# Notes on a minibinder interface with P-II

The target is nitrogen regulatory protein P-II from Bacteroidota.

Target sequence: MKLLIVTAIAECRNVVGVVFERRGIRKYSIVPISGVSLEETRQLTDNWFGGPSGVDRFESVMLFCFTEEGIADAVLSELEHFNQEEKPDFPVRGLVLPVERSI

Starting minibinder: MSKIERQLAAIVADDPDDAEVRELARLYAEFERQRPGGASPALIAETRALAQRVRRRFDANVGDPRGEFKVGRAVRHIGYALRQ

Computed backbone of the complex, before any changes:
Amino acid sequence: MKLLIVTAIAECRNVVGVVFERRGIRKYSIVPISGVSLEETRQLTDNWFGGPSGVDRFESVMLFCFTEEGIADAVLSELEHFNQEEKPDFPVRGLVLPVERSI
Amino acid sequence: MSKIERQLAAIVADDPDDAEVRELARLYAEFERQRPGGASPALIAETRALAQRVRRRFDANVGDPRGEFKVGRAVRHIGYALRQ
Repeated sequence: MKLLIVTAIAECRNVVGVVFERRGIRKYSIVPISGVSLEETRQLTDNWFGGPSGVDRFESVMLFCFTEEGIADAVLSELEHFNQEEKPDFPVRGLVLPVERSI
Repeated sequence: MSKIERQLAAIVADDPDDAEVRELARLYAEFERQRPGGASPALIAETRALAQRVRRRFDANVGDPRGEFKVGRAVRHIGYALRQ
């Protein structure tokens, strides 16, 4: 059993949800989170959209589920493809962790 | 045409019958036209309110994840532009 965790900027939430559901994941959790970036890249490329001075904060989500390795790997591959094709401002990120014990 | 205007035009093209997205595109184009001289506060408020309403409608439509992505990105960009 694996713990699949995906983080994404808020507009990618339904994309991730559809990928989970399409891969047979019947139960998953969605948690609103805040993203924080302390890098100075906002001045170099896209900060002209008017992000606040100082700290970049952005609305994000975390989705997670318990699933099999094969399903988790398929989800990660599909989300990597989404990043390559649609190039969201912040790439969808995912990781898979072993579950040592669960109930 | 600005990047945001191109984003909105693409969304309109996906569903030309979506009157709210067409109106958002119209309001944003007017904001861009007024921007050099200072866009009116009323236009800014109207554009922000419609953008938020459109975003909420697309967020609730789980059957159109691509629309939610495109609209959410455009609305986030609009929010940045209106703050300047």

All structures and outcomes here are computed predictions, not measurements, and real binding may differ.

## The binder's fourth helix and its neighbors

Step 1 makes the binder changes His77Arg and Tyr80Phe. Predicted engagement of the target wanes relative to the start. Arg77 forms a salt bridge with target Asp89 in place of histidine's hydrogen bond, but neither new residue rests against target Phe49 as the old ones do. Binder Glu68 also loses its hydrogen bond to the target's Asn14 backbone. These losses may outweigh the new charge pair.

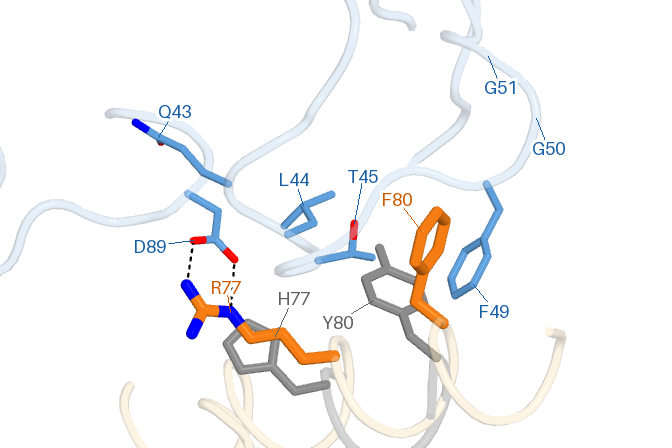
His77Arg and Tyr80Phe near target Phe49 and Asp89, with old side chains gray, new ones orange and target residues blue. In every panel, a dashed line is a polar contact in that particular model; only those that persist from model to model count as bonds in the text.

Step 2 sets Phe69Met with Arg76Trp against the starting design, which has a large advantage in predicted binding. Its Phe69 nestles among target Glu11, Cys12, Phe82, Glu86 and Pro88, while its Arg76 forms salt bridges with target Glu11 and Asp89. The variant cannot be placed reliably, plausibly because it gives up both a fitted ring and a complementary charge.

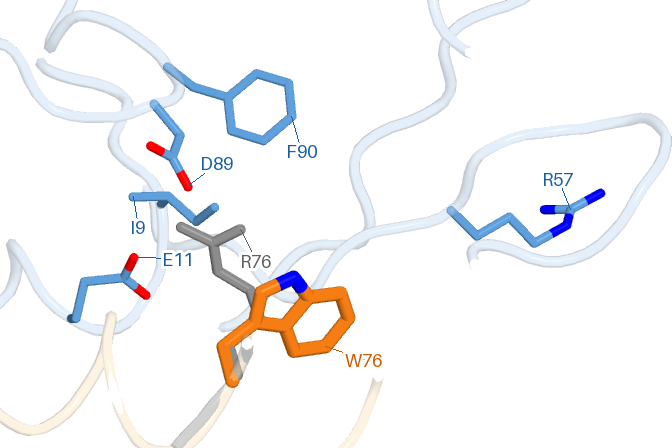
Arg76Trp overlaid on the earlier pose, near target Ile9, Glu11 and Asp89.

Step 3 introduces Asp59Glu and Gly72Asn. In their presence, modelled binding appears greatly diminished, with no dependable pose. Binder Gly72 grazes target Glu11, so a side chain there may crowd the interface. Binder Asp59 hydrogen-bonds to target Arg13 through its backbone, which does not explain a side-chain preference.

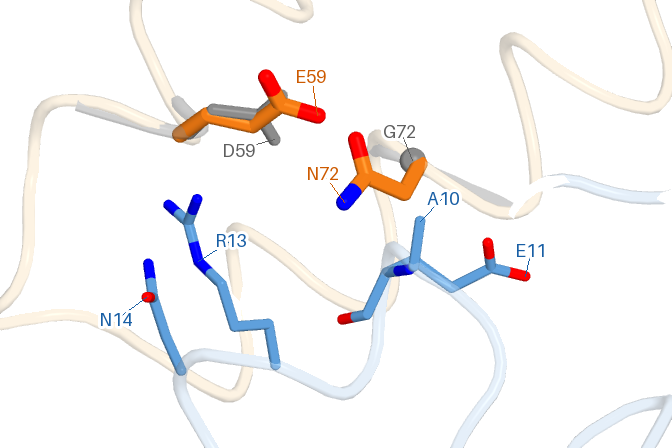
Asp59Glu and Gly72Asn overlaid on the earlier pose, near target Glu11 and Arg13.

Step 4 tries Phe58Tyr and Arg73Gln, and predicted engagement weakens. Binder Arg73 lies against target Glu11, whereas Gln73 only brushes Glu11, Pro88 and Asp89. Tyr58 loses phenylalanine's faint contact with target Asn14, and binder Arg76 stops packing against target Asp89. Removing a positive charge beside these acids is a possible cause.

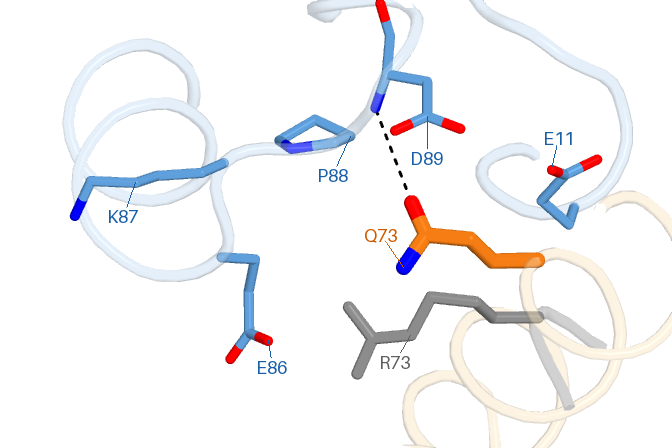
Arg73Gln near target Glu11, Pro88 and Asp89.

Step 5 compares Phe69Tyr plus Arg73Glu with the start, and predicted binding strongly favors the start. The variant's placement is uncertain. Tyrosine's hydroxyl may fit poorly near target Phe82 and Pro88, and Glu73 could repel target Glu11.

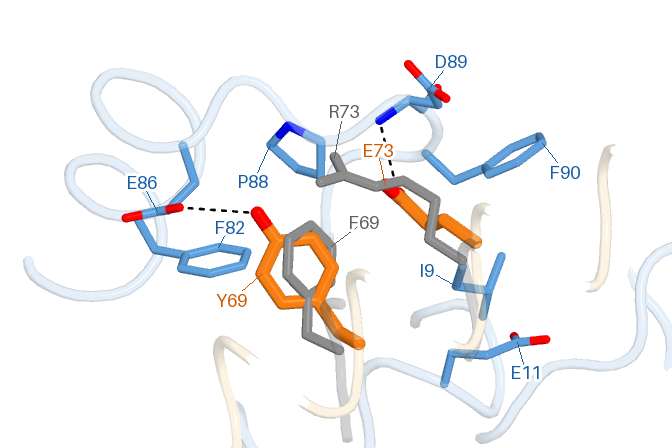
Phe69Tyr and Arg73Glu near target Glu11, Phe82 and Pro88.

In step 6, with Glu68His and Arg73His, computed binding appears much reduced, and no trustworthy pose emerges. Both original residues lean on target Glu11, and Glu68 also bonds to the target's Asn14 backbone. Rigid, mostly neutral histidine rings may reproduce neither arrangement.

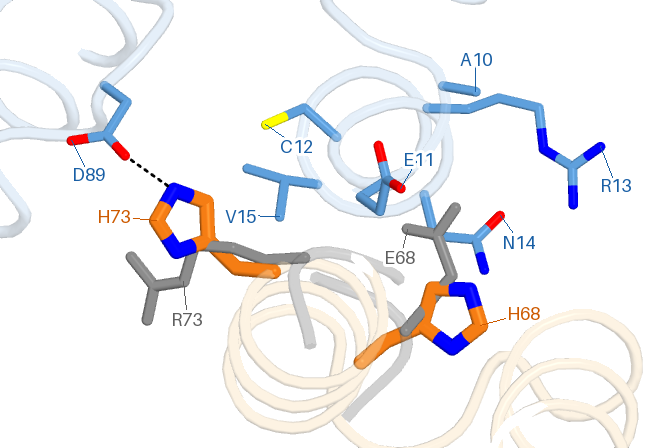
Glu68His and Arg73His near target Glu11, Asn14 and Asp89.

## Around target Asn14

Step 7 makes Ala19Pro and Asn61Tyr. Predicted engagement intensifies, and this becomes the best design so far. Binder position 19 has no lasting target contact before or after, and position 61 still only skims target Asn14. Elsewhere, binder Arg66 gains a salt bridge to target Glu85, while binder Glu68 loses its packing against Asn14 and its bond to that residue's backbone. The contacts do not clearly explain the gain.

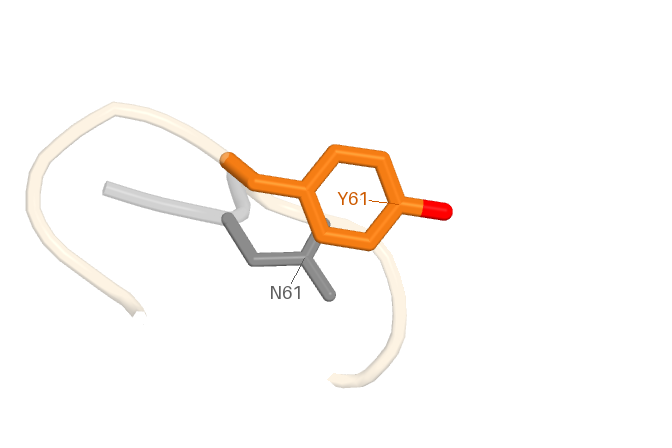
Asn61Tyr, with no target residue close enough to draw.

Step 8 sets Glu68Gln and Ala81Tyr against the best design so far. The predicted binding advantage goes to the variant, and both changes carry forward. Where Glu68 hydrogen-bonds to target Asn14, Gln68 bonds to the backbones of target Ala10 and Asn14 and packs against Glu11 and Asn14. An amide can both donate and accept hydrogen bonds, which may suit this stretch of backbone. Binder Asp59 and Phe69 also gain backbone bonds to target Asn14 and Glu11, respectively. Tyr81 loses alanine's contact with target Trp48, but neither change is tested alone.

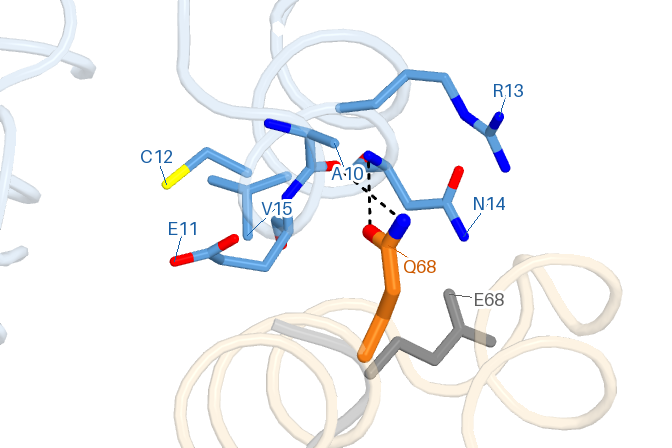
Glu68Gln near target Ala10, Glu11 and Asn14.

Step 9 brings Arg55Lys and Asp59Val, with which modelled binding appears sharply diminished and the pose unresolved. Lysine may not reproduce binder Arg55's salt bridge to target Glu59. Branched valine could disturb the backbone through which binder Asp59 holds target Arg13 and Asn14.

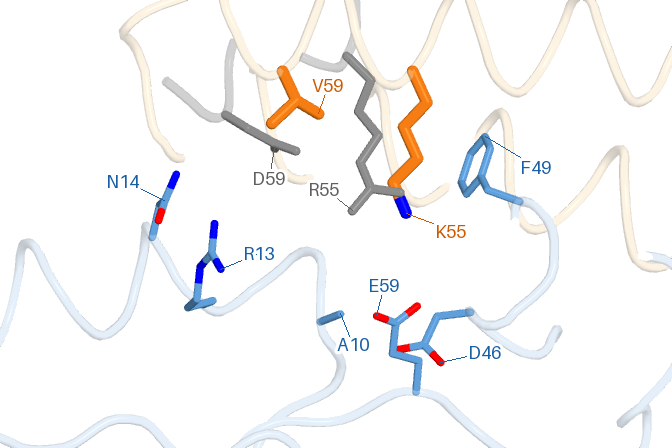
Arg55Lys and Asp59Val near target Arg13, Asn14 and Glu59.

Step 10 tries Gln68His and Phe69His. Predicted engagement falls steeply, leaving no reliable placement. Histidine may miss Gln68's bonds to the target's Ala10 and Asn14 backbones, and is probably a poor, polar substitute for phenylalanine beside target Cys12 and Phe82.

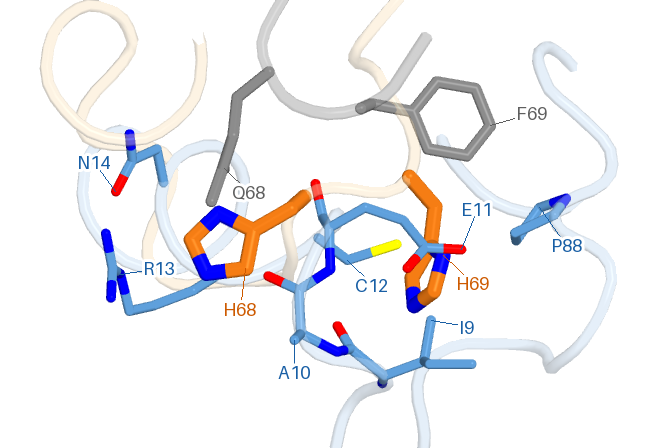
Gln68His and Phe69His overlaid on the earlier pose, near target Ala10, Cys12 and Asn14.

## Target Glu11, Val15 and their surroundings

Step 11 weighs Gly72Lys with Arg73Asp against the best design so far, which keeps a wide lead in predicted binding. Binder Arg73 now touches both target Glu11 and Asp89, where aspartate would likely be repelled. Lysine adds a positive charge next door, but also bulk where glycine has none. The variant has no convincing pose in which to check either idea.

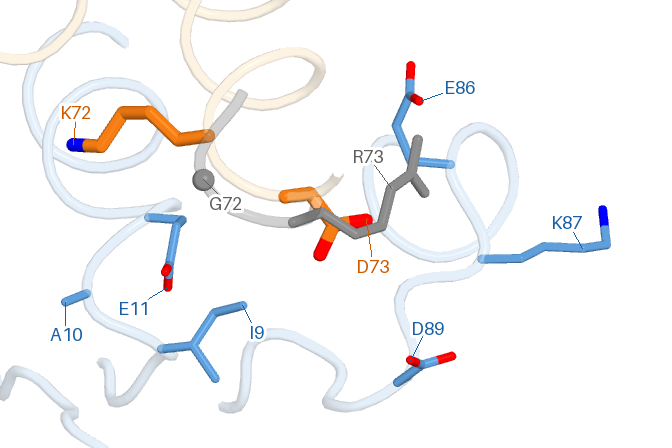
Gly72Lys and Arg73Asp near target Glu11 and Asp89.

In step 12, with Tyr61Leu and Pro65Lys, expected binding appears far weaker and the geometry uncertain. Binder Tyr61 makes only glancing contact with target Asn14, but Pro65 sits against target Asn14, Val15 and Val18. A long, charged lysine seems ill suited to those valines.

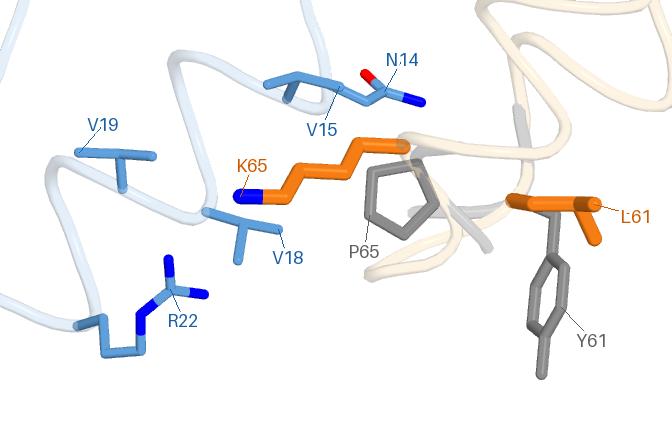
Tyr61Leu and Pro65Lys overlaid on the earlier pose, near target Asn14, Val15 and Val18.

Step 13 makes Arg73His and Tyr80Arg. Predicted engagement drops greatly, and the binder cannot be positioned with confidence. His73 largely removes the positive charge beside target Glu11 and Asp89. Binder Tyr80 lightly touches target Arg42 and Phe49, so arginine there might meet a like charge.

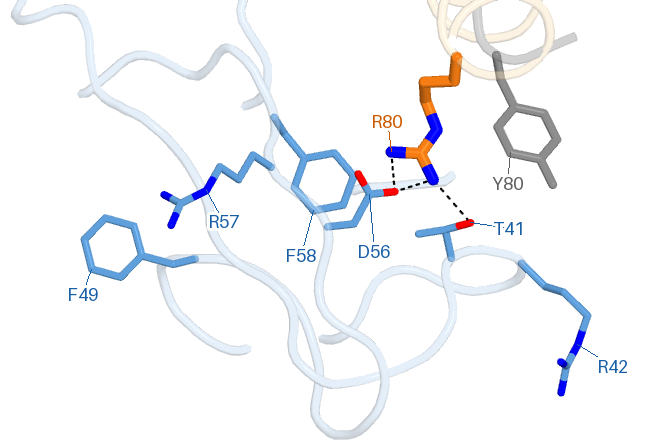
Tyr80Arg near target Arg42, Phe49 and Arg57.

Step 14 compares Phe58Met plus Pro65Ile with the best design so far. The variant trails far behind in predicted binding and lacks a settled pose. Binder Phe58 hardly reaches target Asn14. Isoleucine keeps position 65 nonpolar beside target Val15 and Val18, so proline's compact shape or backbone constraint may matter, although Met58 could also be responsible.

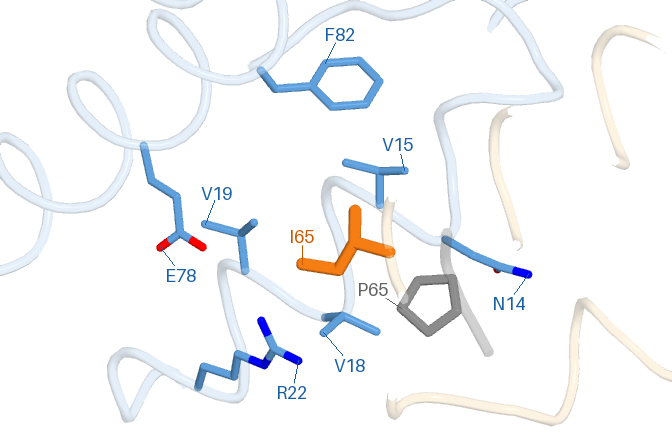
Pro65Ile near target Asn14, Val15 and Val18.

## From target Asn14 to Asp89

Step 15 introduces Asp15Tyr and Gln68Ser. In their presence, modelled binding appears enhanced, and both are kept. Ser68 hydrogen-bonds to target Asn14 but gives up glutamine's wider contacts. Binder Val62 now packs against Asn14, while Phe69 loses its backbone bond to target Glu11. A smaller residue at 68 may let the binder's loop settle closer. Binder position 15 has no persistent target contact in either form, though an indirect contribution remains possible.

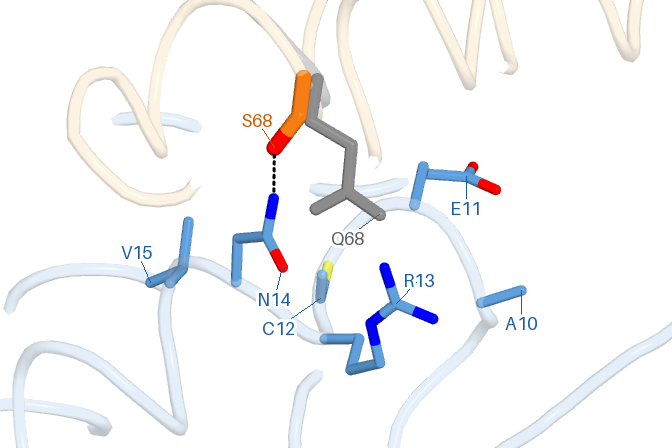
Gln68Ser near target Ala10, Glu11 and Asn14.

Step 16 tries Arg76Glu and Tyr80Gln, and predicted engagement declines. Neither new residue keeps steady contact with the target. Gone are Arg76's salt bridges to target Glu11 and Asp89, and the packing Tyr80 now makes against target Leu44 and Trp48. Binder Arg55 switches from target Glu59 to Glu11, apparently without making up for the reversed charge and missing ring.

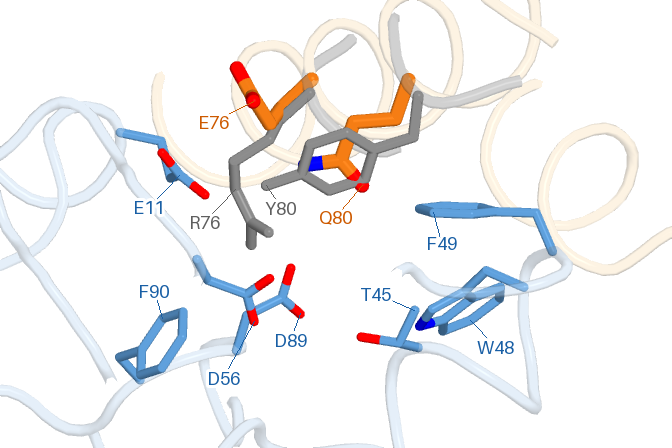
Arg76Glu and Tyr80Gln near target Glu11, Trp48 and Asp89.

Step 17 sets Phe69Leu with Arg76Trp against the best design so far, which holds a large predicted binding advantage. The variant yields no credible pose. Leucine may not fill the flat ring's place beside target Phe82 and Pro88, and tryptophan cannot replace arginine's salt bridges. Because step 2 also includes Arg76Trp, neither step isolates position 69.

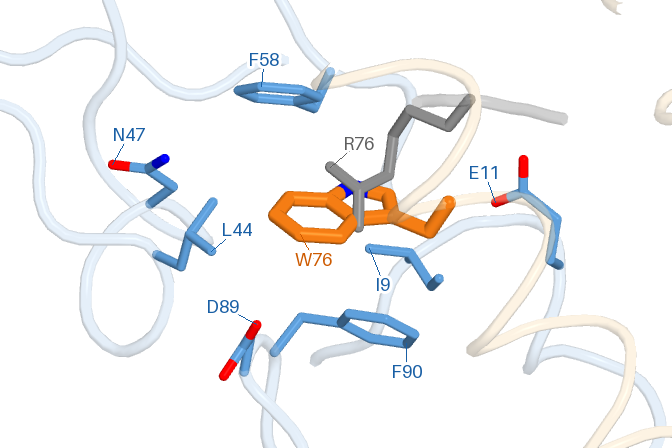
Arg76Trp near target Ile9, Glu11 and Asp89.

In step 18, with Pro65Leu and Phe69His, computed binding appears severely diminished and the placement doubtful. Leucine enlarges the residue facing target Val15 and Val18, while histidine puts polarity beside target Cys12 and Phe82. Either could spoil the close packing.

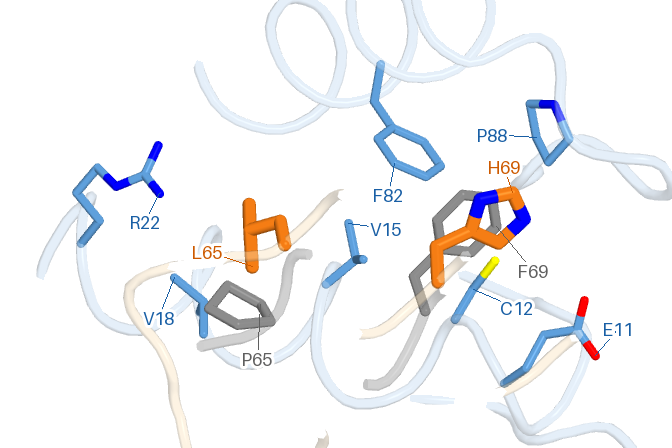
Pro65Leu and Phe69His near target Cys12, Val15, Val18 and Phe82.

## The whole interface

The best design overall comes from step 15 and carries Asp15Tyr, Ala19Pro, Asn61Tyr, Glu68Ser and Ala81Tyr relative to the start. It is predicted to bind far better than the start, with a confidently modelled interface.

Final sequence: MSKIERQLAAIVADYPDDPEVRELARLYAEFERQRPGGASPALIAETRALAQRVRRRFDAYVGDPRGSFKVGRAVRHIGYYLRQ

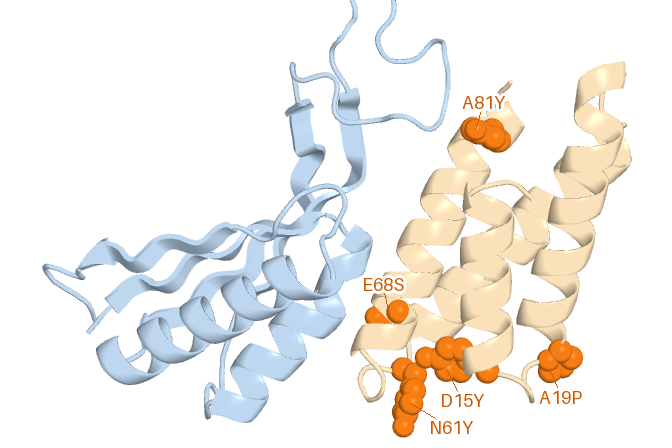
The final complex, with the target pale blue, the binder pale orange and side chains that differ from the start as orange spheres.

The predictions favor an interface carried mainly by the binder's fourth helix, though changes always come in pairs, so each positional preference is an inference. Compact Pro65 suits target Val15 and Val18, and the nonpolar ring of Phe69 suits target Cys12, Phe82 and Pro88. Binder Arg73 and Arg76 complement the acidic patch of target Glu11 and Asp89. At binder position 68, a neutral hydrogen-bonding side chain, serine or glutamine, is favored beside target Asn14.

Around this core, binder Arg55 and Arg66 pair with target Glu59 and Glu86, and the backbone of binder Asp59 bonds to target Arg13 and Asn14. Binder His77 bonds to target Asp89, and Tyr80 covers target Leu44 and Trp48.

The predictions disfavor variants that replace binder Pro65 or Phe69, remove or reverse the charge at 73 or 76, add bulk at Gly72, put histidine at 68, or substitute Asp59 or Tyr80.